How can a binder grip a helical surface where greasy leucines and methionines lie among charged side chains? It must shelter the hydrocarbon from water without burying an unpaired charge. That is the problem posed by the putative chaperone-modulator protein CbpM of Legionella geestiana, the target of this 91-residue minibinder. Every structure and binding outcome here comes from prediction, and nothing has been measured.

Target sequence: MKDEQNTLTGEQYFSLTLTEVCGSFGVTNSVILEMVEEGIVNAGTGQASEWVFDAIAITRIRTALHLHRDLGVNWAGAALALELLEELRIMRRQMSNPG

Starting binder: SKKRKFLQFLAELRREFRNILRMLRRLFLRELEEEGDEKEEEKEEELEELLEQIEKNFEQKIEKLAKAFGGGFDEDEEEEKERRSRRRRHH

Here is the predicted structure of the unmutated complex.
Amino acid sequence: MKDEQNTLTGEQYFSLTLTEVCGSFGVTNSVILEMVEEGIVNAGTGQASEWVFDAIAITRIRTALHLHRDLGVNWAGAALALELLEELRIMRRQMSNPG
Amino acid sequence: SKKRKFLQFLAELRREFRNILRMLRRLFLRELEEEGDEKEEEKEEELEELLEQIEKNFEQKIEKLAKAFGGGFDEDEEEEKERRSRRRRHH
């Protein structure tokens, strides 16, 4: 059984470096740097060579790329769309546990 | 095509938001009834104010997101002008 690179059972235990993210998504470093600048993902402190991206960050990058490439949204708009999607997710969670 | 997909995305966001807001209102109102009614009316008013604020914030962000598409409405304006020209000839 062949595993999918980004669809493995890797949940919050999986991290990628900047180079691995770029290779996985077929993008340049400058695209990821712009996403960090716009607040789409947090890269932490230090040099870009030391950045790691967990499963949550990878999901946000994937969604931002979809918004940008397929829906024509600029990176600032992608950041806003991600904010809206997160608000919906929080509201759903409150429906399950309103206290 | 991208514009259509984007507008569809906005419509889905609004639809999902409205559904969630409606369900949250029902859930909270049921919870208030179970807790007793000494201050139920005051808590219901607070709930409605909270939901209204959430709705205003969401709609403001949706409007900002629509503008972030970068003036995609120019194509729609051209189509509307073209339709007006056709309607004039139709009488």

Mutations are always in the binder. Each trial is compared with the parent sequence, the best design so far.

Rank L65M against the parent sequence: which is predicted to bind more strongly?

Result: The parent. Binder L65, in helix 2, rests against target G77, L80 and A81, and the variant cannot be placed with confidence. Methionine is also nonpolar, but its longer, flexible chain may fit poorly over the small glycine and alanine.

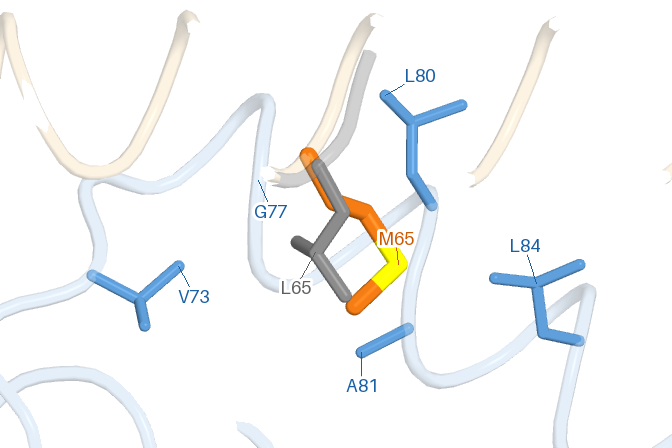
L65M near target G77, L80 and A81, with the old side chain gray, the new one orange and target residues blue. Dashes in these pictures mark polar contacts in a single prediction; the text follows the consensus of the predictions, so the two can differ.

Do K2W, I20D and M23W together reduce predicted binding?

Result: Yes, they reduce it. In the parent's first helix, K2 hydrogen-bonds to the backbone of target R69, I20 meets target L88, M91, R92 and M95, and M23 touches M95. The variant has no reliable pose. An aspartate amid so much hydrocarbon is a plausible cause, though either bulky tryptophan could contribute.

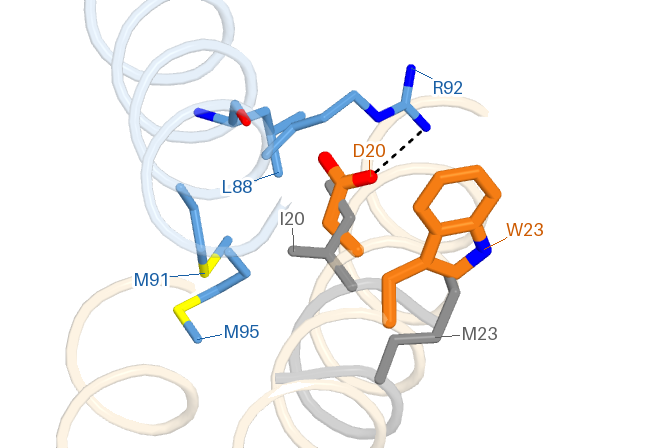
I20D and M23W with target L88, M91, R92 and M95.

If we introduce I20L and K64E, should we expect the binder to improve?

Result: No, expect no meaningful change. Leucine, an isomer of isoleucine, keeps the same partners at position 20. In helix 2, K64 lies against target L80, whereas the shorter glutamate only grazes it, suggesting that this contact is dispensable.

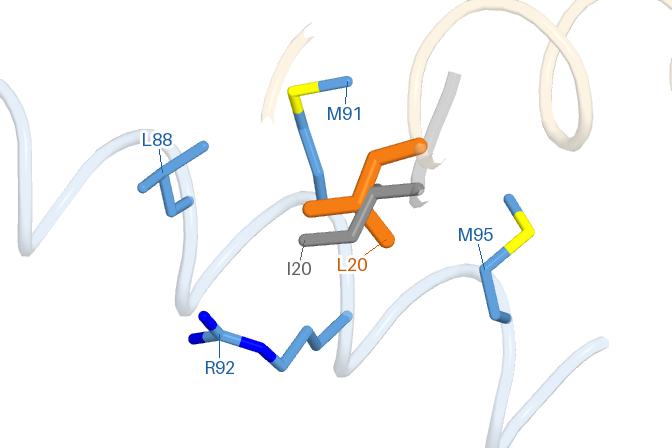
I20L with target L88, M91, R92 and M95.

What is the predicted consequence of F58Y for binding?

Result: Essentially unaltered binding. The helix 2 ring still covers target L84 and L88, and tyrosine adds packing on E87 and a hydrogen bond to the L84 backbone. Binder L65 also reaches L84, but K61 and I62 lose packing, so gains and losses may cancel. The parent stays.

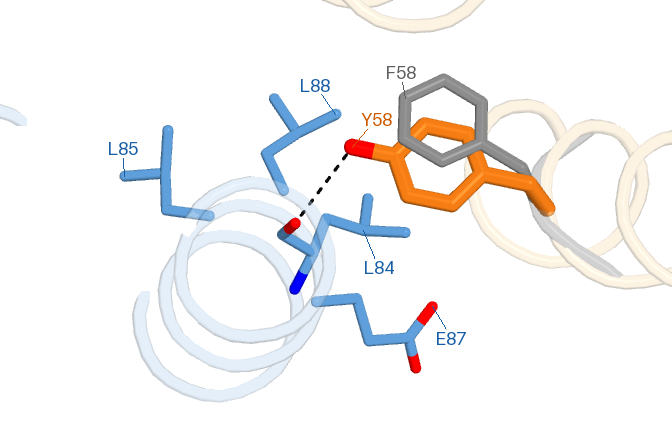
F58Y with target L84, E87 and L88.

How does I54K affect the predicted favourability of binding?

Result: It goes up, and I54K joins the parent sequence. I54, in helix 2, touches target M91, while the lysine finds no lasting partner, and binder K61 stops packing against target E87. These contacts do not explain the gain, although lysine generally suits a position open to water.

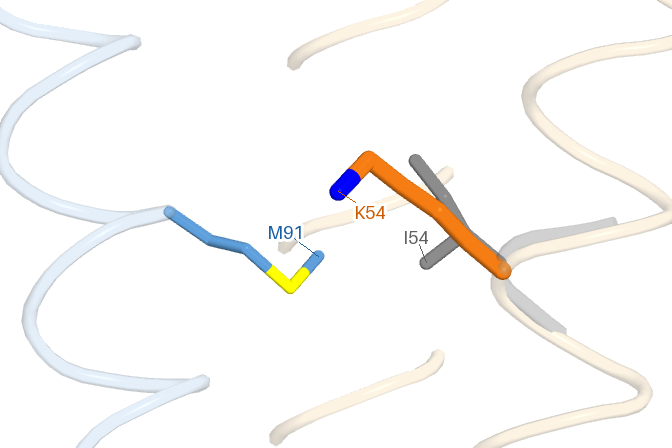
I54K beside target M91.

Do L27Y and L65V weaken the binder's predicted hold on the target?

Result: Yes, the hold is greatly reduced, and the pose becomes uncertain. In the parent, L27 of helix 1 touches target P98, and L65 covers target G77, L80 and A81. Valine is shorter and less comfortable in a helix. Alongside L65M, this hints at a need for leucine's shape, but the tyrosine may share responsibility.

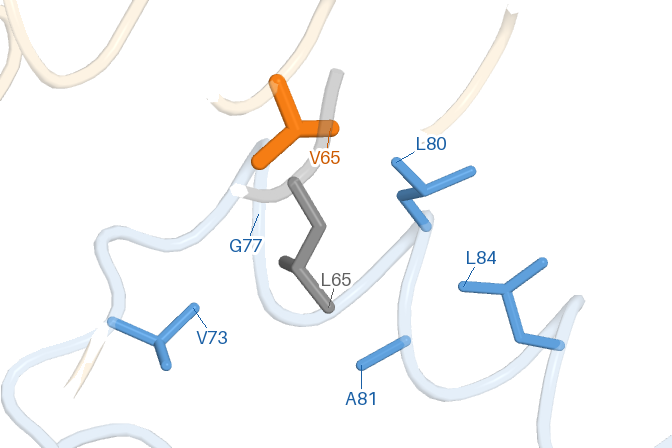
L65V with target G77, L80 and A81.

Rank the variant carrying F6I, L21V and F28Y against the parent: which is predicted to bind more strongly?

Result: The parent, by a wide margin. Along helix 1, F6 contacts target V73 and L21 contacts target M91, while F28 has no regular partner. The variant yields no trustworthy complex. Smaller, beta-branched residues at 6 and 21 could leave gaps and weaken the helix, but no mutation is isolated.

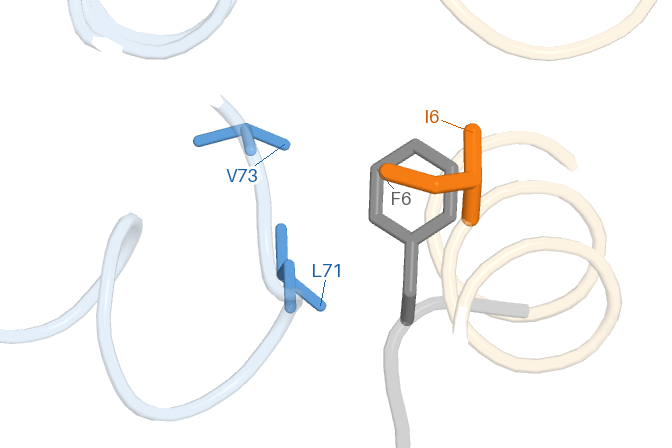
F6I with target L71 and V73.

Do K2Q, I20L and A68S reduce predicted binding?

Result: No, they increase it, and all three are carried forward. Q2 preserves the hydrogen bond to the target R69 backbone and packs against L71 instead of G72. L20 gains target L88 and gives up M95. At the end of helix 2, S68 loses the alanine's backbone hydrogen bond to target N74 and only brushes that region. Neutral glutamine may sit more easily than lysine beside an arginine, but the credit belongs to the set.

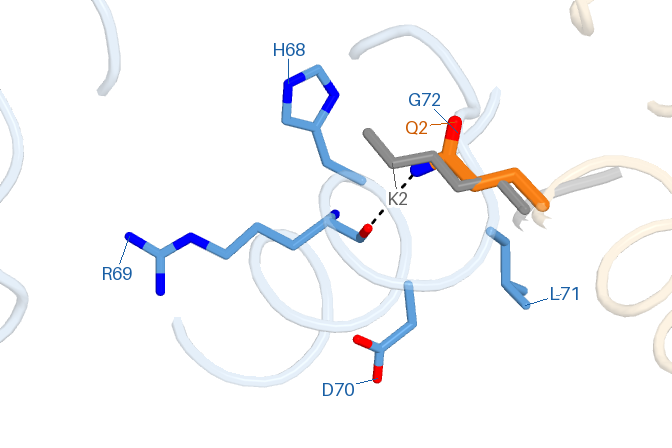
K2Q with target R69, L71 and G72.

If we introduce F9I and L21F, should we expect an improvement?

Result: No, expect a steep decline. In helix 1, F9 spans target L67, L71 and A81, and L21 meets target M91. The variant's placement is unreliable. Isoleucine may underfill the first site, or phenylalanine may crowd the second.

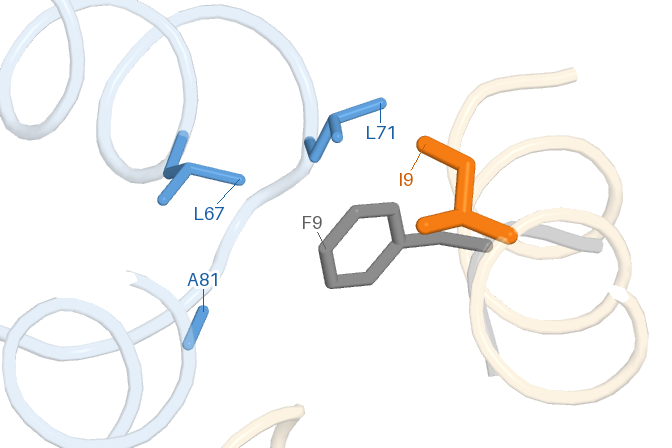
F9I with target L67, L71 and A81.

Summarise the predicted effect of K64P on binding.

Result: Sharply reduced binding. Proline touches target L80 just as lysine does, but binder F58 loses target L88. Proline has no backbone NH for helical hydrogen bonding, so it probably distorts helix 2. That would also explain why glutamate is tolerated here.

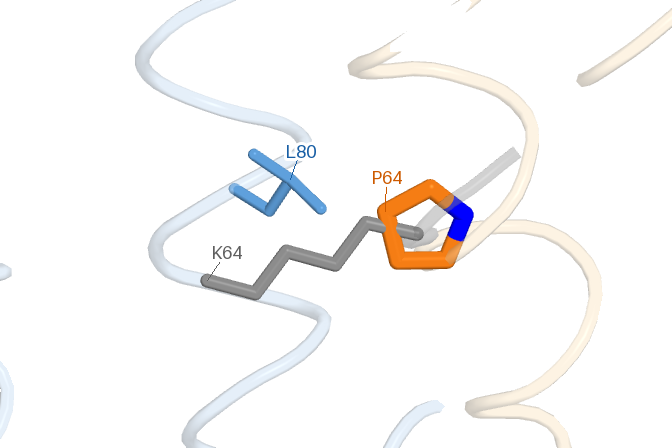
K64P beside target L80.

How does F69A affect the computed favourability of binding?

Result: It is about the same, so the parent stands. Binder F69, in the loop after helix 2, lies on target L71 and G72, while alanine touches target V73 instead. The large ring appears to be optional.

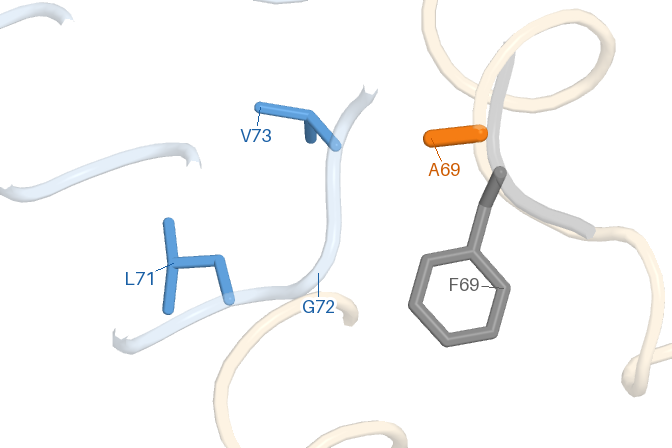
F69A with target L71, G72 and V73.

Does L13H loosen the predicted hold on the target?

Result: Yes, severely. Binder L13, in helix 1, packs against target L84 in the parent, and with histidine no dependable pose emerges. Burying a polar ring among leucines probably costs hydrogen bonds to water that the site cannot replace.

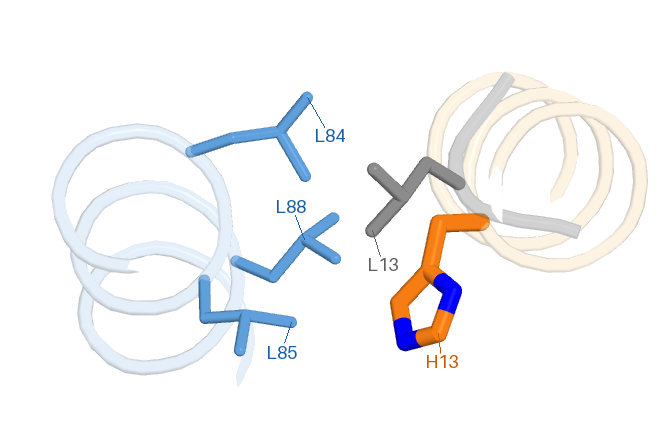
L13H with target L84, L85 and L88.

Rank Q2E, F17L and E78I, made together, against the parent: which is predicted to bind more strongly?

Result: The parent, by far. E2 loses the hydrogen bond to target R69 and only skims residues 69 to 72, perhaps repelled by target D70. L17 keeps the phenylalanine's partners, target L88 and M91, and position 78 in helix 3 has no persistent contact either way. Elsewhere, binder L20 gains packing while L24 and I62 lose some. Q2E is a suspect, but it is not tested alone.

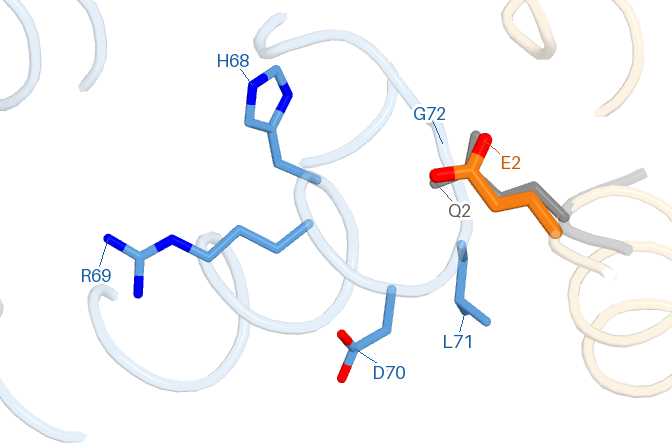
Q2E with target R69, D70 and L71.

Does L24S reduce predicted binding?

Result: No, it increases it, and L24S enters the parent sequence. In helix 1, L24 contacts target M91, Q94 and M95, whereas serine scarcely reaches M95. Binder L27 also loses target P98. Lost packing offers no explanation for the gain, though a small polar residue may suit this edge of the site.

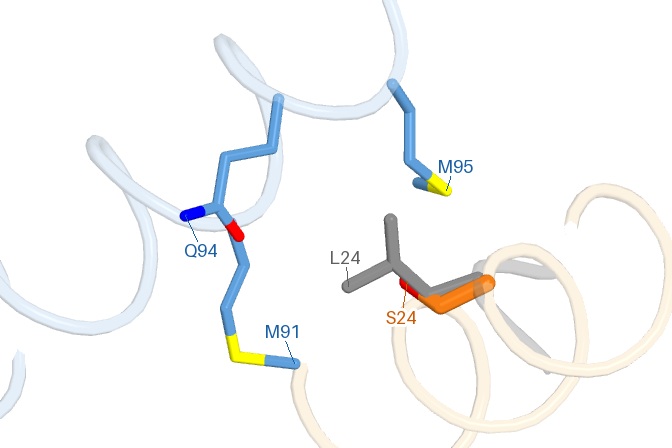
L24S with target M91, Q94 and M95.

If we introduce F17L alone, should we expect the binder to improve?

Result: No, expect little change, and F17 stays. Leucine covers target L88 and M91 as the ring does, although binder Q2 and I62 lose some packing. Nonpolar bulk seems sufficient here, which points to Q2E or E78I in the earlier decline, albeit in a slightly different parent.

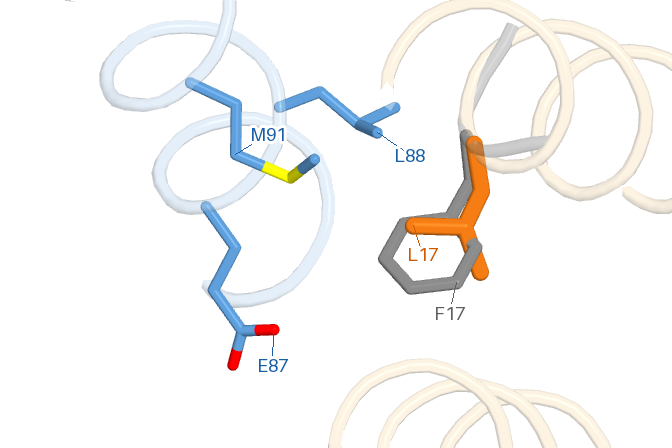
F17L with target L88 and M91.

What is the predicted consequence of G70E and D76E for binding?

Result: Enhanced binding, and both are kept. In the binder's loop, G70 hardly meets target G72. E70 forms a backbone-to-backbone hydrogen bond with it, and also hydrogen-bonds to and packs against target N74. Binder F73 gains target H68. Position 76, in helix 3, makes no sustained contact before or after, so G70E is the likelier contributor, though it is not isolated.

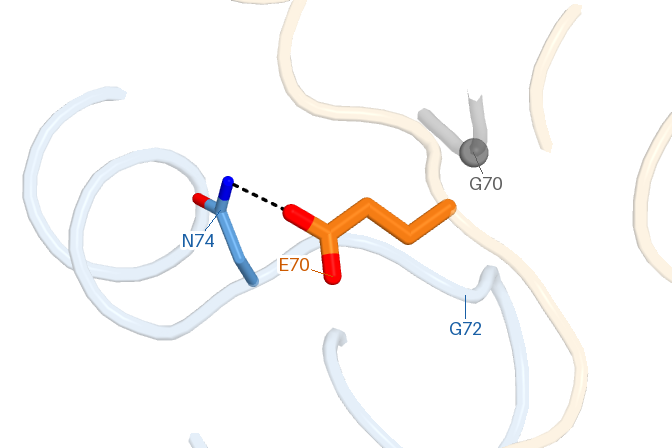
G70E with target G72 and N74.

The best design overall carries K2Q, I20L, L24S, I54K, A68S, G70E and D76E. It is predicted to bind far better than the start, with a confidently modelled interface.

Final binder: SQKRKFLQFLAELRREFRNLLRMSRRLFLRELEEEGDEKEEEKEEELEELLEQKEKNFEQKIEKLAKSFEGGFDEEEEEEKERRSRRRRHH

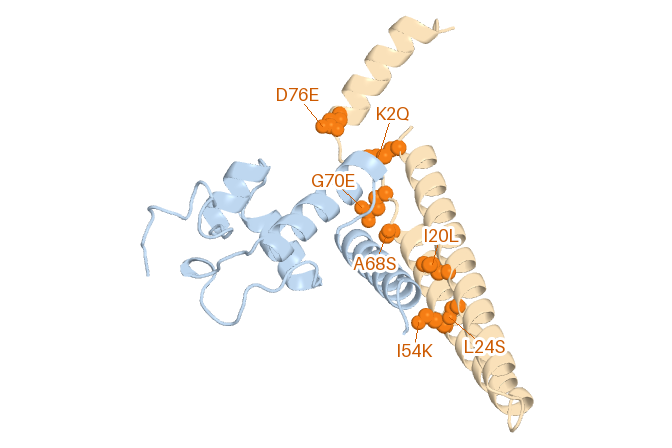
The final complex, with the target pale blue, the binder pale orange and side chains that differ from the start as orange spheres.

What does this target want? The predictions favor a nonpolar face over its stretch from L67 to M91. Binder L13 and L65 have the clearest support, since each suffers when replaced alone. F6, F9 and L21 also look worth keeping, though they are only changed in combination. Position 17 accepts phenylalanine or leucine, position 20 leucine or isoleucine, and position 58 phenylalanine or tyrosine.

Around that core, the models favor polar partners: Q2 for the backbone of target R69, and E70 for target G72 and N74. Binder E16 forms a salt bridge with target R92, and K61 with target E83 and E87, though neither is varied. Serine at 24 and lysine at 54 are preferred to the original greasy residues. Avoid proline within helix 2, histidine at 13 and reshaping L65, and be wary of acidic residues at 2 and 20.